# A nanobody on the lysine helix and strand face of a bacterial toxin

The starting nanobody covered a patch of the target made from one strand and two helices. The strand and part of the helices offered greasy side chains, with lysines along one side and an acidic residue on the other. The target was the cytotoxic translational repressor of a bacterial toxin-antitoxin stability system, and the sequence used may be only one domain of it. All structures and outcomes described here were computed; none was measured in an assay.

Target sequence: MQSSRRVLFTQEFKRNIKNLAKKYRSIRADLTPYITQLENGELPGDQIPGIEQHVYKVRVPNQSAGKGKRGGFRMIYYLKLKEEIILLSMYSKTIKTDISIEEITQIIKNNS

Starting nanobody sequence: EVQLVESGGGLVQAGGSLRLSCVASGIDISDNTMAWYRQPPGNERDWVATINLVTTRYADSVKGRFTVSRDNAKNTLYLQMNSLEPEDTATYYCWDWDNNIWGQGTLVTVSS

Modelled complex:
Amino acid sequence: MQSSRRVLFTQEFKRNIKNLAKKYRSIRADLTPYITQLENGELPGDQIPGIEQHVYKVRVPNQSAGKGKRGGFRMIYYLKLKEEIILLSMYSKTIKTDISIEEITQIIKNNS
Amino acid sequence: EVQLVESGGGLVQAGGSLRLSCVASGIDISDNTMAWYRQPPGNERDWVATINLVTTRYADSVKGRFTVSRDNAKNTLYLQMNSLEPEDTATYYCWDWDNNIWGQGTLVTVSS
Repeated sequence: MQSSRRVLFTQEFKRNIKNLAKKYRSIRADLTPYITQLENGELPGDQIPGIEQHVYKVRVPNQSAGKGKRGGFRMIYYLKLKEEIILLSMYSKTIKTDISIEEITQIIKNNS
Repeated sequence: EVQLVESGGGLVQAGGSLRLSCVASGIDISDNTMAWYRQPPGNERDWVATINLVTTRYADSVKGRFTVSRDNAKNTLYLQMNSLEPEDTATYYCWDWDNNIWGQGTLVTVSS
């Protein structure tokens, strides 16, 4: 039996993807490797310091805009339980420089 | 009034094909994480396939033979089952993970 990790797409995350997809048509393809890694039990990206919860930020290329990981998208996720990943936010570095701890905390509260 | 209703089950010979449907009413399952599970007679419920906004995943036992898909306009989730084997005999359930709602199941019997 294959071990798999459950990945929850929050309403905030779904809205982020749908909005970004209007401009960046390849966004689902850009995300596929990272969602697959999470589903396989891997934890891509770097943990965000200063938050009690295990929250990670992943640099995702933006093929539609010709941007690599540095200038592409950021995906924020929360490892709630050993088996459960909660996708919190997705944004383009072109639009948003960074996400605050306050924003992350609020999204976690909205999805508890 | 909120429910998921599976259909399309029945008796089929080994090597045959069936397409299961899961129609949602009272809720919108567009872009939700949805799954198919099955419960063989006298056994526990086993994961079969998952579809979310970005990826699809399959249990090793069905990979290459089963395909999960959906039609958001019809608020319907599908499971196409090809090259059926007697070991695929089970009651098949759809599950909306976002809302934690299960269907009542549809029986698939594969005869040798």

Residues are numbered sequentially along each chain, not by an antibody scheme.

## The patch and the loops that met it

On the target, the strand residues were R6, V7, L8 and F9. K14, I17 and K18 came from one helix, and R28, L31, T32, I35, E39 and N40 from a helical stretch further along the chain.

The binder's CDR1 met the lysines. D31 formed a salt bridge with K18 and a backbone H-bond to K14, and N32 H-bonded to K14. CDR2 lay over the middle: L53 and V54 packed on F9 and the greasy helix residues, while N52 and T55 both H-bonded to E39. R57 reached E39 and N40 at the edge. In CDR3, W97 packed along the strand and D98 formed a salt bridge with K14.

## The edge of CDR2 and the base of CDR3

The first mutant combined R57->K, in CDR2, with W95->D, in CDR3. It came out ahead of the starting design in the prediction and became the best design so far. K57 kept what R57 had done, packing on the target's E39 and H-bonding to N40. W95 had only grazed R6, and D95 had no steady contact at all. W97 also lost its packing on V7. The contacts therefore don't explain the gain, and the pair doesn't show which mutation mattered.

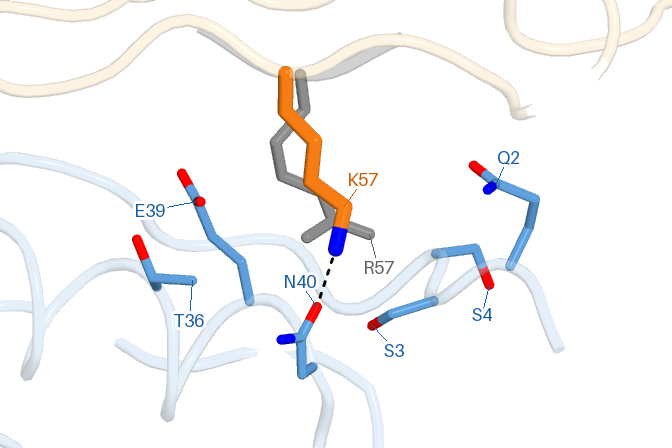
Close-up of R57->K, with the old side chain gray, the new one orange and target residues blue, including S4, E39 and N40. These views use one predicted model apiece and draw its polar contacts as dashes; the text follows the consensus of the predictions, so the two can differ.

## CDR1 against the lysines

The next mutant changed one CDR1 residue, D31->L. It was predicted to weaken binding by a large margin, so the best design so far stayed as it was. D31 had formed a salt bridge with the target's K18, whereas L31 made only slight contact with K14. The likely reason is charge: leucine has none to offer a lysine.

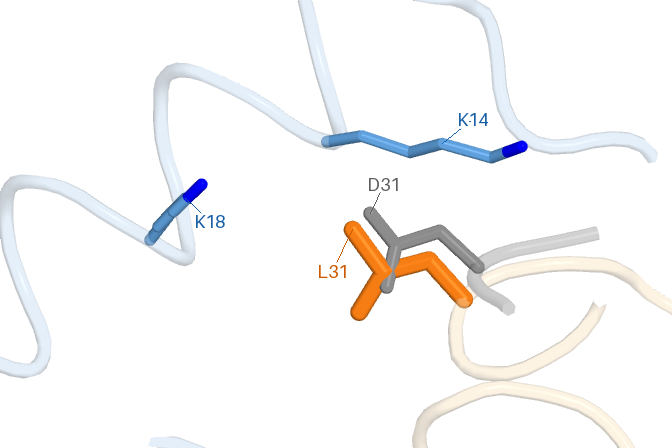
Close-up of D31->L beside the target's K14 and K18.

D31->Y/L53->Y placed a tyrosine in CDR1 and another in CDR2. This double mutant was also expected to reduce affinity greatly, and it was not kept. Y31 packed on K14, I17 and K18 but lost the salt bridge with K18. Y53 still packed on F9 and kept the backbone H-bond to R28, and it now packed on I17, R28 and L31 as well, though no longer on K14. Nearby, V54 lost its packing on F9 and T55 its packing on T32, while V54 gained R28, T55 gained E39 and K57 gained S3. More contact in places did not mean a better prediction. The lost charge pair may have contributed, but the two tyrosines were never separated.

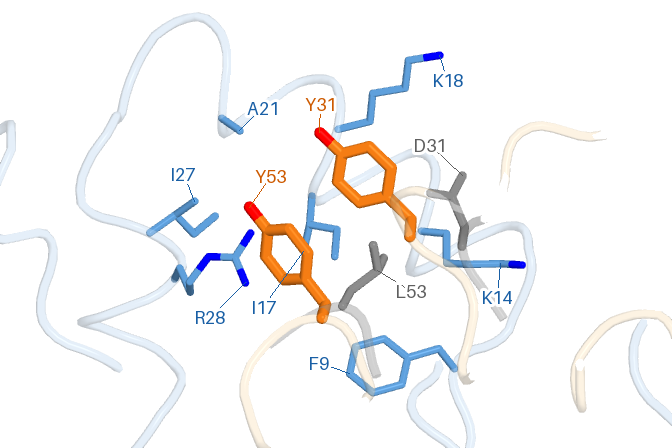
Close-up of D31->Y/L53->Y, with F9, K14, K18 and R28 among the target residues shown.

## The tip of CDR3 and the middle of CDR2

W97->F swapped one aromatic residue for a smaller one in CDR3, where the side chain lay against the target's strand. The mutant came out behind the best design so far, which was retained. F97 still packed on R6 and L8, the same two residues as W97, and the binder's framework residue W47 gained packing on Q2. Phenylalanine probably covered less of the strand than tryptophan had, although the list of contacts alone doesn't show a loss.

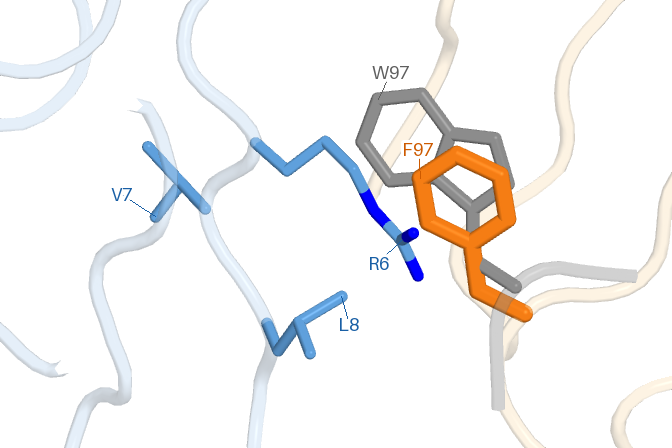
Close-up of W97->F against the target's R6, V7 and L8.

N52->D/Y58->I changed two CDR2 residues, one over F9 and E39 and one without a steady target contact. Binding was predicted to be much weaker than in the best design so far, and the mutant was dropped. N52 had packed on F9 and H-bonded to E39. D52 kept the packing but brought a negative charge close to E39, which is itself negative, and T55 lost its own H-bond to E39. V54 did gain packing on R28. Repulsion between the two acids is a plausible cause. I58, like Y58, had no steady contact, but its share can't be ruled out because the mutations came together.

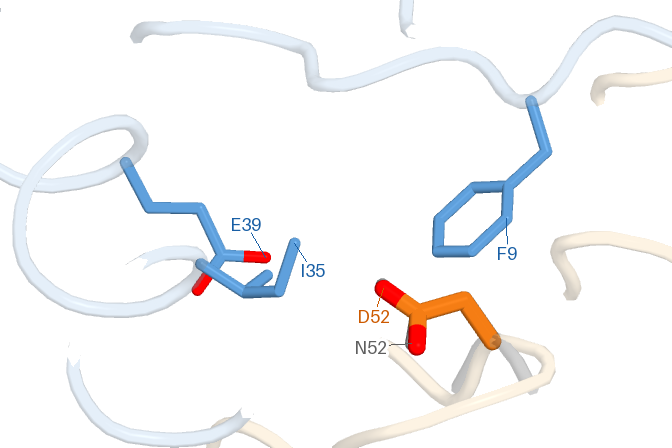
Close-up of N52->D near the target's F9, I35 and E39.

## Position 31 again, and the framework side of CDR2

D31->W tested a large aromatic at the CDR1 position facing the lysines. The prediction put it far behind the best design so far, which did not change. W31 packed on K18 but could not replace the salt bridge D31 had made there. As with leucine, the missing negative charge is the simplest explanation, and here bulk did not make up for it.

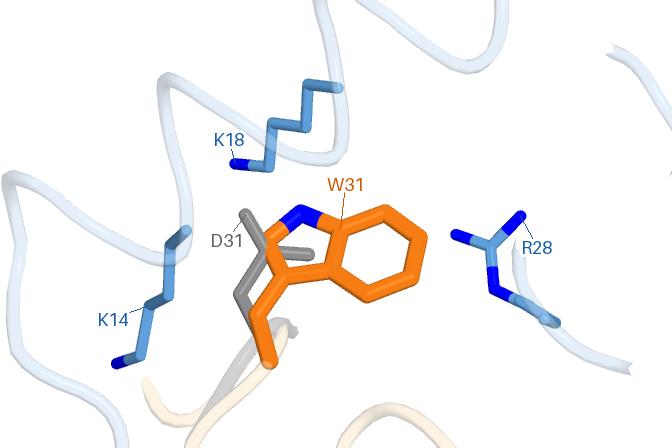
Close-up of D31->W beside the target's K14, K18 and R28.

A59->L enlarged a small side chain late in CDR2 that had no steady contact with the target. This mutant was predicted to strengthen binding and became the best design so far. L59 packed on Q2, near the target's N-terminus. The larger nonpolar side chain probably buried some surface that alanine had been too small to reach.

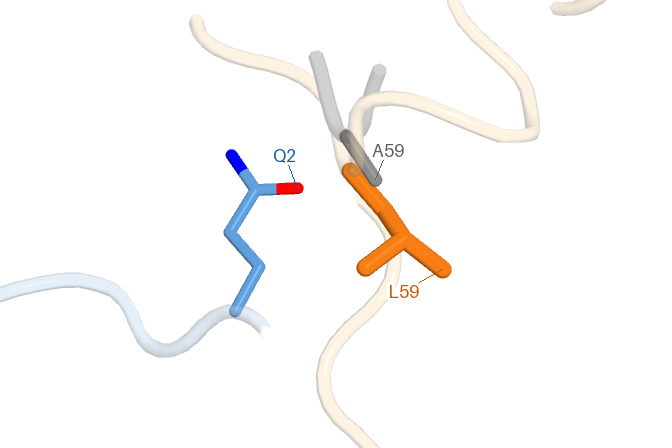
Close-up of A59->L beside the target's Q2.

## CDR2 over the helix and E39

T55->N exchanged one small polar residue for another in CDR2. It was nevertheless expected to cost a great deal of affinity, and the best design so far was kept. T55 had packed on T32 and I35 while H-bonding to E39. N55 kept the H-bond but lost both packing contacts. Threonine carries a methyl group as well as a hydroxyl, so it could plausibly serve the greasy and polar neighbors together, which asparagine does less well.

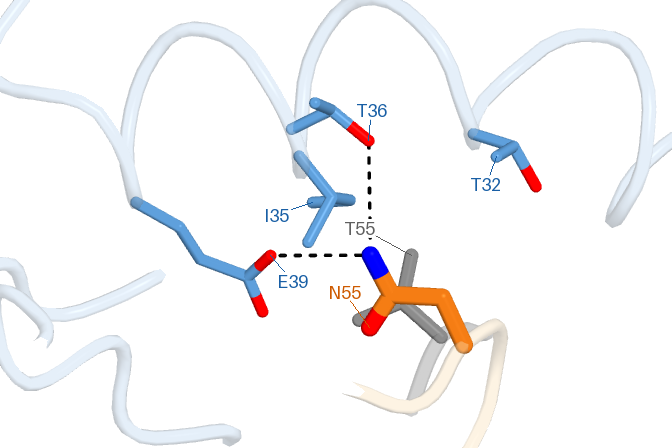
Close-up of T55->N near the target's T32, I35, T36 and E39.

N52->E returned to the residue between F9 and E39, this time alone. It fell far behind in the prediction and was set aside. N52 had packed on F9 and H-bonded to E39, but the mutant gave no reliably placed complex, so there are no new contacts to read. Glutamate is both longer than asparagine and negatively charged, and either property could be at fault beside E39.

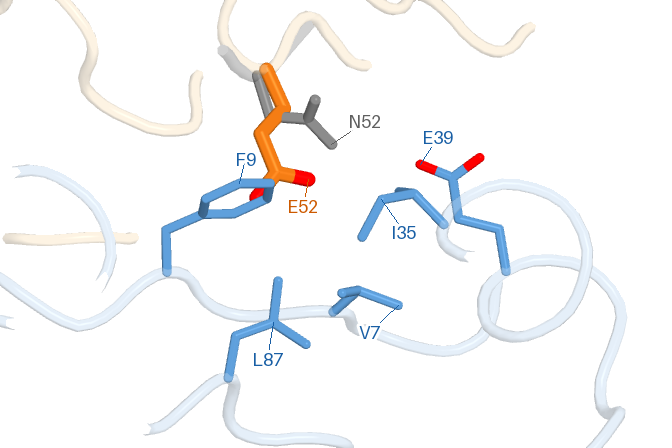
N52->E laid onto the earlier design's pose, with F9, I35 and E39 among the target residues shown.

K57->R restored the starting residue at the edge of CDR2, now in the improved background. Predicted binding was about unchanged, and the best design so far kept its lysine. K57 had H-bonded to N40 and to the backbone of E39, and packed on E39. R57 kept the packing and the H-bond to N40, and exchanged the one to the E39 backbone for one to S4. Both side chains are long and positively charged, which suits a site beside an acid. The result also hints that R57->K contributed little to the first mutant's gain, though the background had changed since then.

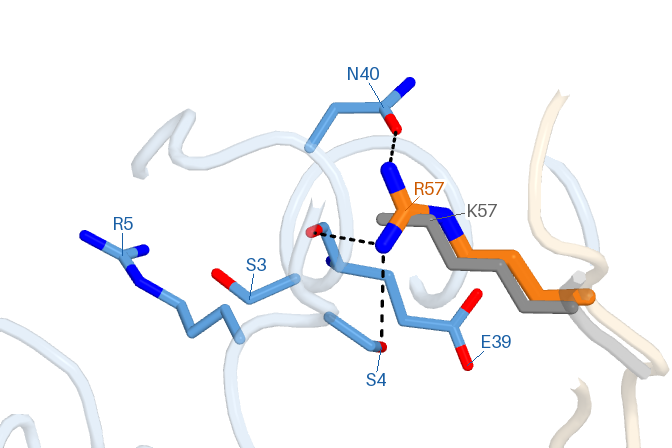
Close-up of K57->R near the target's S4, E39 and N40.

## CDR1 beside K14 and the strand

N32->S/T33->S shortened one CDR1 side chain near K14 and trimmed another near V7 and F9. The pair was expected to enhance affinity and became the best design so far. S32 lost the H-bond N32 had made to K14 and only grazed that lysine, while S33 kept the slight contacts of T33. Meanwhile D31 gained packing and a salt bridge with K14, though it lost its packing on K18, and W47 gained packing on S3. The new charge pair may have outweighed the lost H-bond, but the two serines were not tested apart.

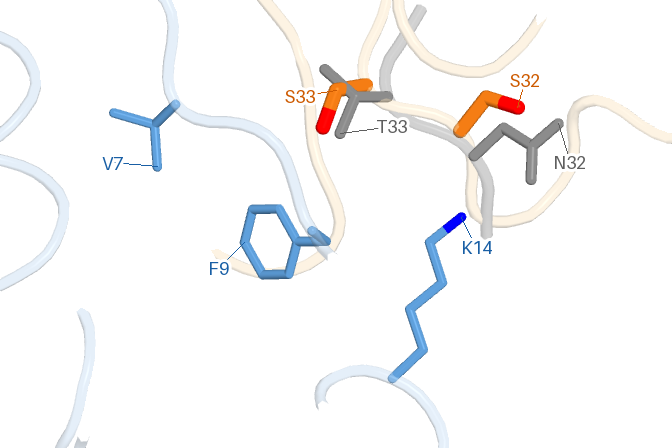
Close-up of N32->S/T33->S beside the target's V7, F9 and K14.

D31->E/T55->L lengthened the acid in CDR1 and put a larger nonpolar residue in CDR2. The mutant came out behind in the prediction, and the best design so far stood. E31 kept the backbone H-bond to K14 and the salt bridge with K18 but lost the one with K14, although it packed on both lysines. L55 packed on I35 and T36, giving up T32 and the H-bond to E39. Lost polar pairing at both sites could explain the drop, and the pair leaves their shares open.

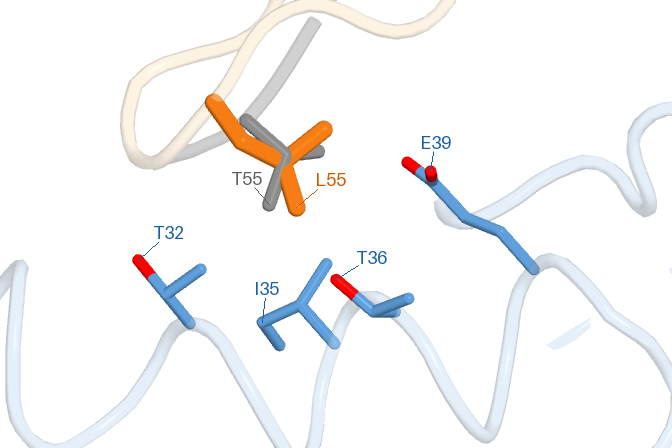
Close-up of T55->L near the target's T32, I35, T36 and E39.

S33->R/Y58->K put a positive charge at each of two positions that had made only slight contact, S33 with V7 and F9, and Y58 with Q2. A large loss of affinity was predicted, and the mutant was rejected. No dependable complex was found, so neither new side chain can be assigned contacts. Large, charged arginine is a doubtful match for the nonpolar V7 and F9, but the effect of lysine at 58 was not isolated.

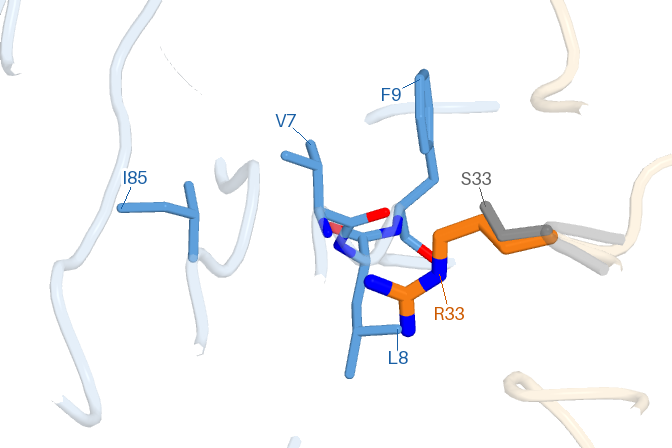
S33->R laid onto the earlier design's pose, with the target's V7, L8, F9 and I85 shown.

## The core of CDR2

L53->I exchanged two nonpolar residues of equal size in the middle of CDR2. The prediction showed no clear difference, and the best design so far kept its leucine. I53 still packed on F9 and kept the backbone H-bond to R28, but it lost the packing on K14, and D31 lost its salt bridge with K18. The retained nonpolar contact with F9 may be why so little changed.

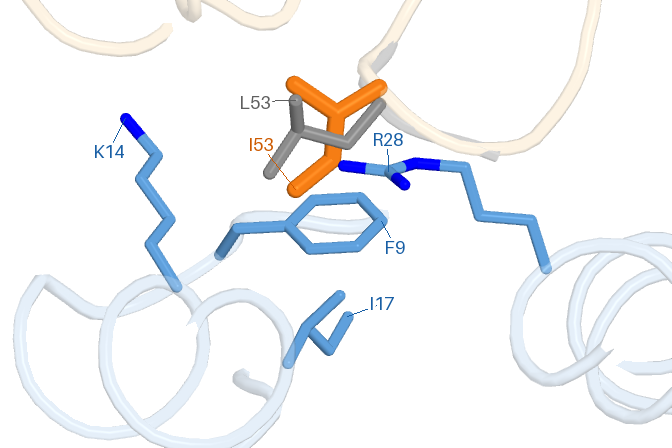
Close-up of L53->I near the target's F9, K14, I17 and R28.

T50->V replaced a hydroxyl with a methyl group at the start of CDR2. Despite its small size, the change was predicted to weaken binding severely, and it was not adopted. Both T50 and V50 only grazed the target's S4. W47 lost its packing on S3, but that seems too little to account for such a drop, and the contacts offer no better reason.

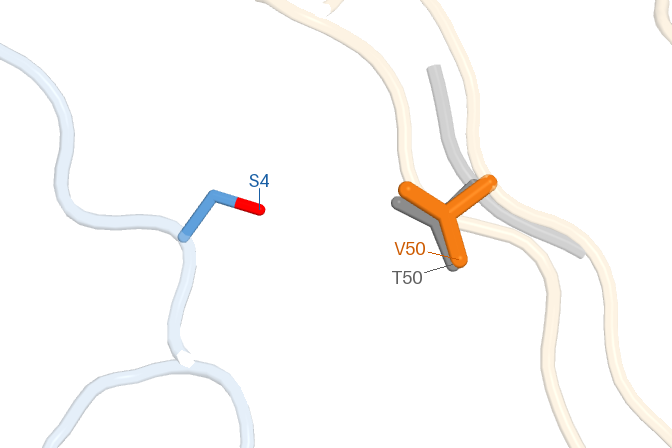
Close-up of T50->V beside the target's S4.

N52->Q kept the amide of asparagine on a side chain one carbon longer. It too was expected to reduce affinity by a large margin, leaving the best design so far in place. The packing on F9 and the H-bond to E39 could not be traced, because the mutant gave no trustworthy complex. Glutamine is neutral, so charge can't be the whole story at this position; the added length probably matters too.

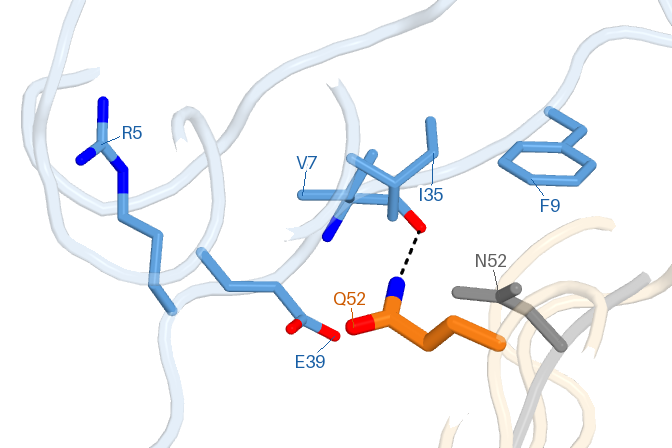
N52->Q laid onto the earlier design's pose, with F9, I35 and E39 among the target residues shown.

## The final design

The overall best was the mutant that introduced N32->S/T33->S, which also carried R57->K, W95->D and A59->L. It was predicted to bind far better than the starting design, with a confidently modelled interface.

Final nanobody sequence: EVQLVESGGGLVQAGGSLRLSCVASGIDISDSSMAWYRQPPGNERDWVATINLVTTKYLDSVKGRFTVSRDNAKNTLYLQMNSLEPEDTATYYCDDWDNNIWGQGTLVTVSS

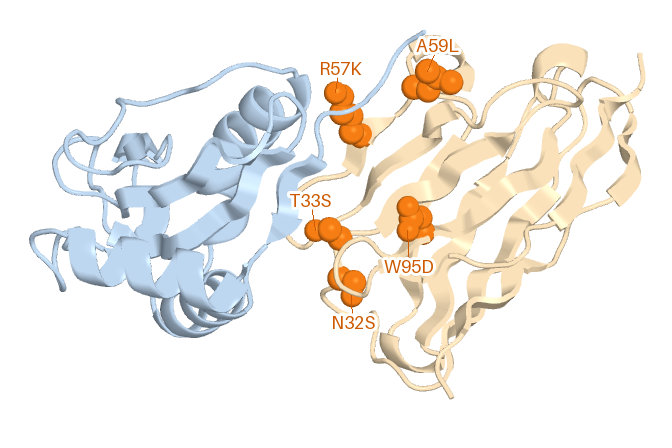
The whole final complex, with the target pale blue, the binder pale orange and the side chains that differ from the start as orange spheres.

## What this target wants from a binder

The predictions favor an acid in CDR1 facing the target's K14 and K18. Aspartate at 31 was the best residue tried; leucine and tryptophan alone each cost a great deal, and tyrosine and glutamate also lost, though only in pairs. D98 in CDR3 adds a second acid against K14, but it was never varied.

In CDR2, position 52 favors asparagine, which packs on F9 and H-bonds to E39. Longer side chains fared badly there, and so did aspartate in a pair, so added length and negative charge near E39 are best avoided. Position 55 favors threonine, which touches T32 and I35 as well as E39. Asparagine lost much of the predicted affinity, and leucine lost as part of a pair. Position 53 accepts leucine or isoleucine over F9, while tyrosine is doubtful. Position 57 accepts lysine or arginine beside E39 and N40.

Tryptophan is favored over phenylalanine at 97, against R6 and L8, and leucine over alanine at 59, against Q2. Threonine is favored at 50 for reasons the contacts don't show. Small residues suit 32 and 33, although the two serines were tested only together, and arginine at 33 looks risky. The broad lesson is to match charge at the lysines, keep compact polar groups near E39, and cover the greasy middle without crowding it.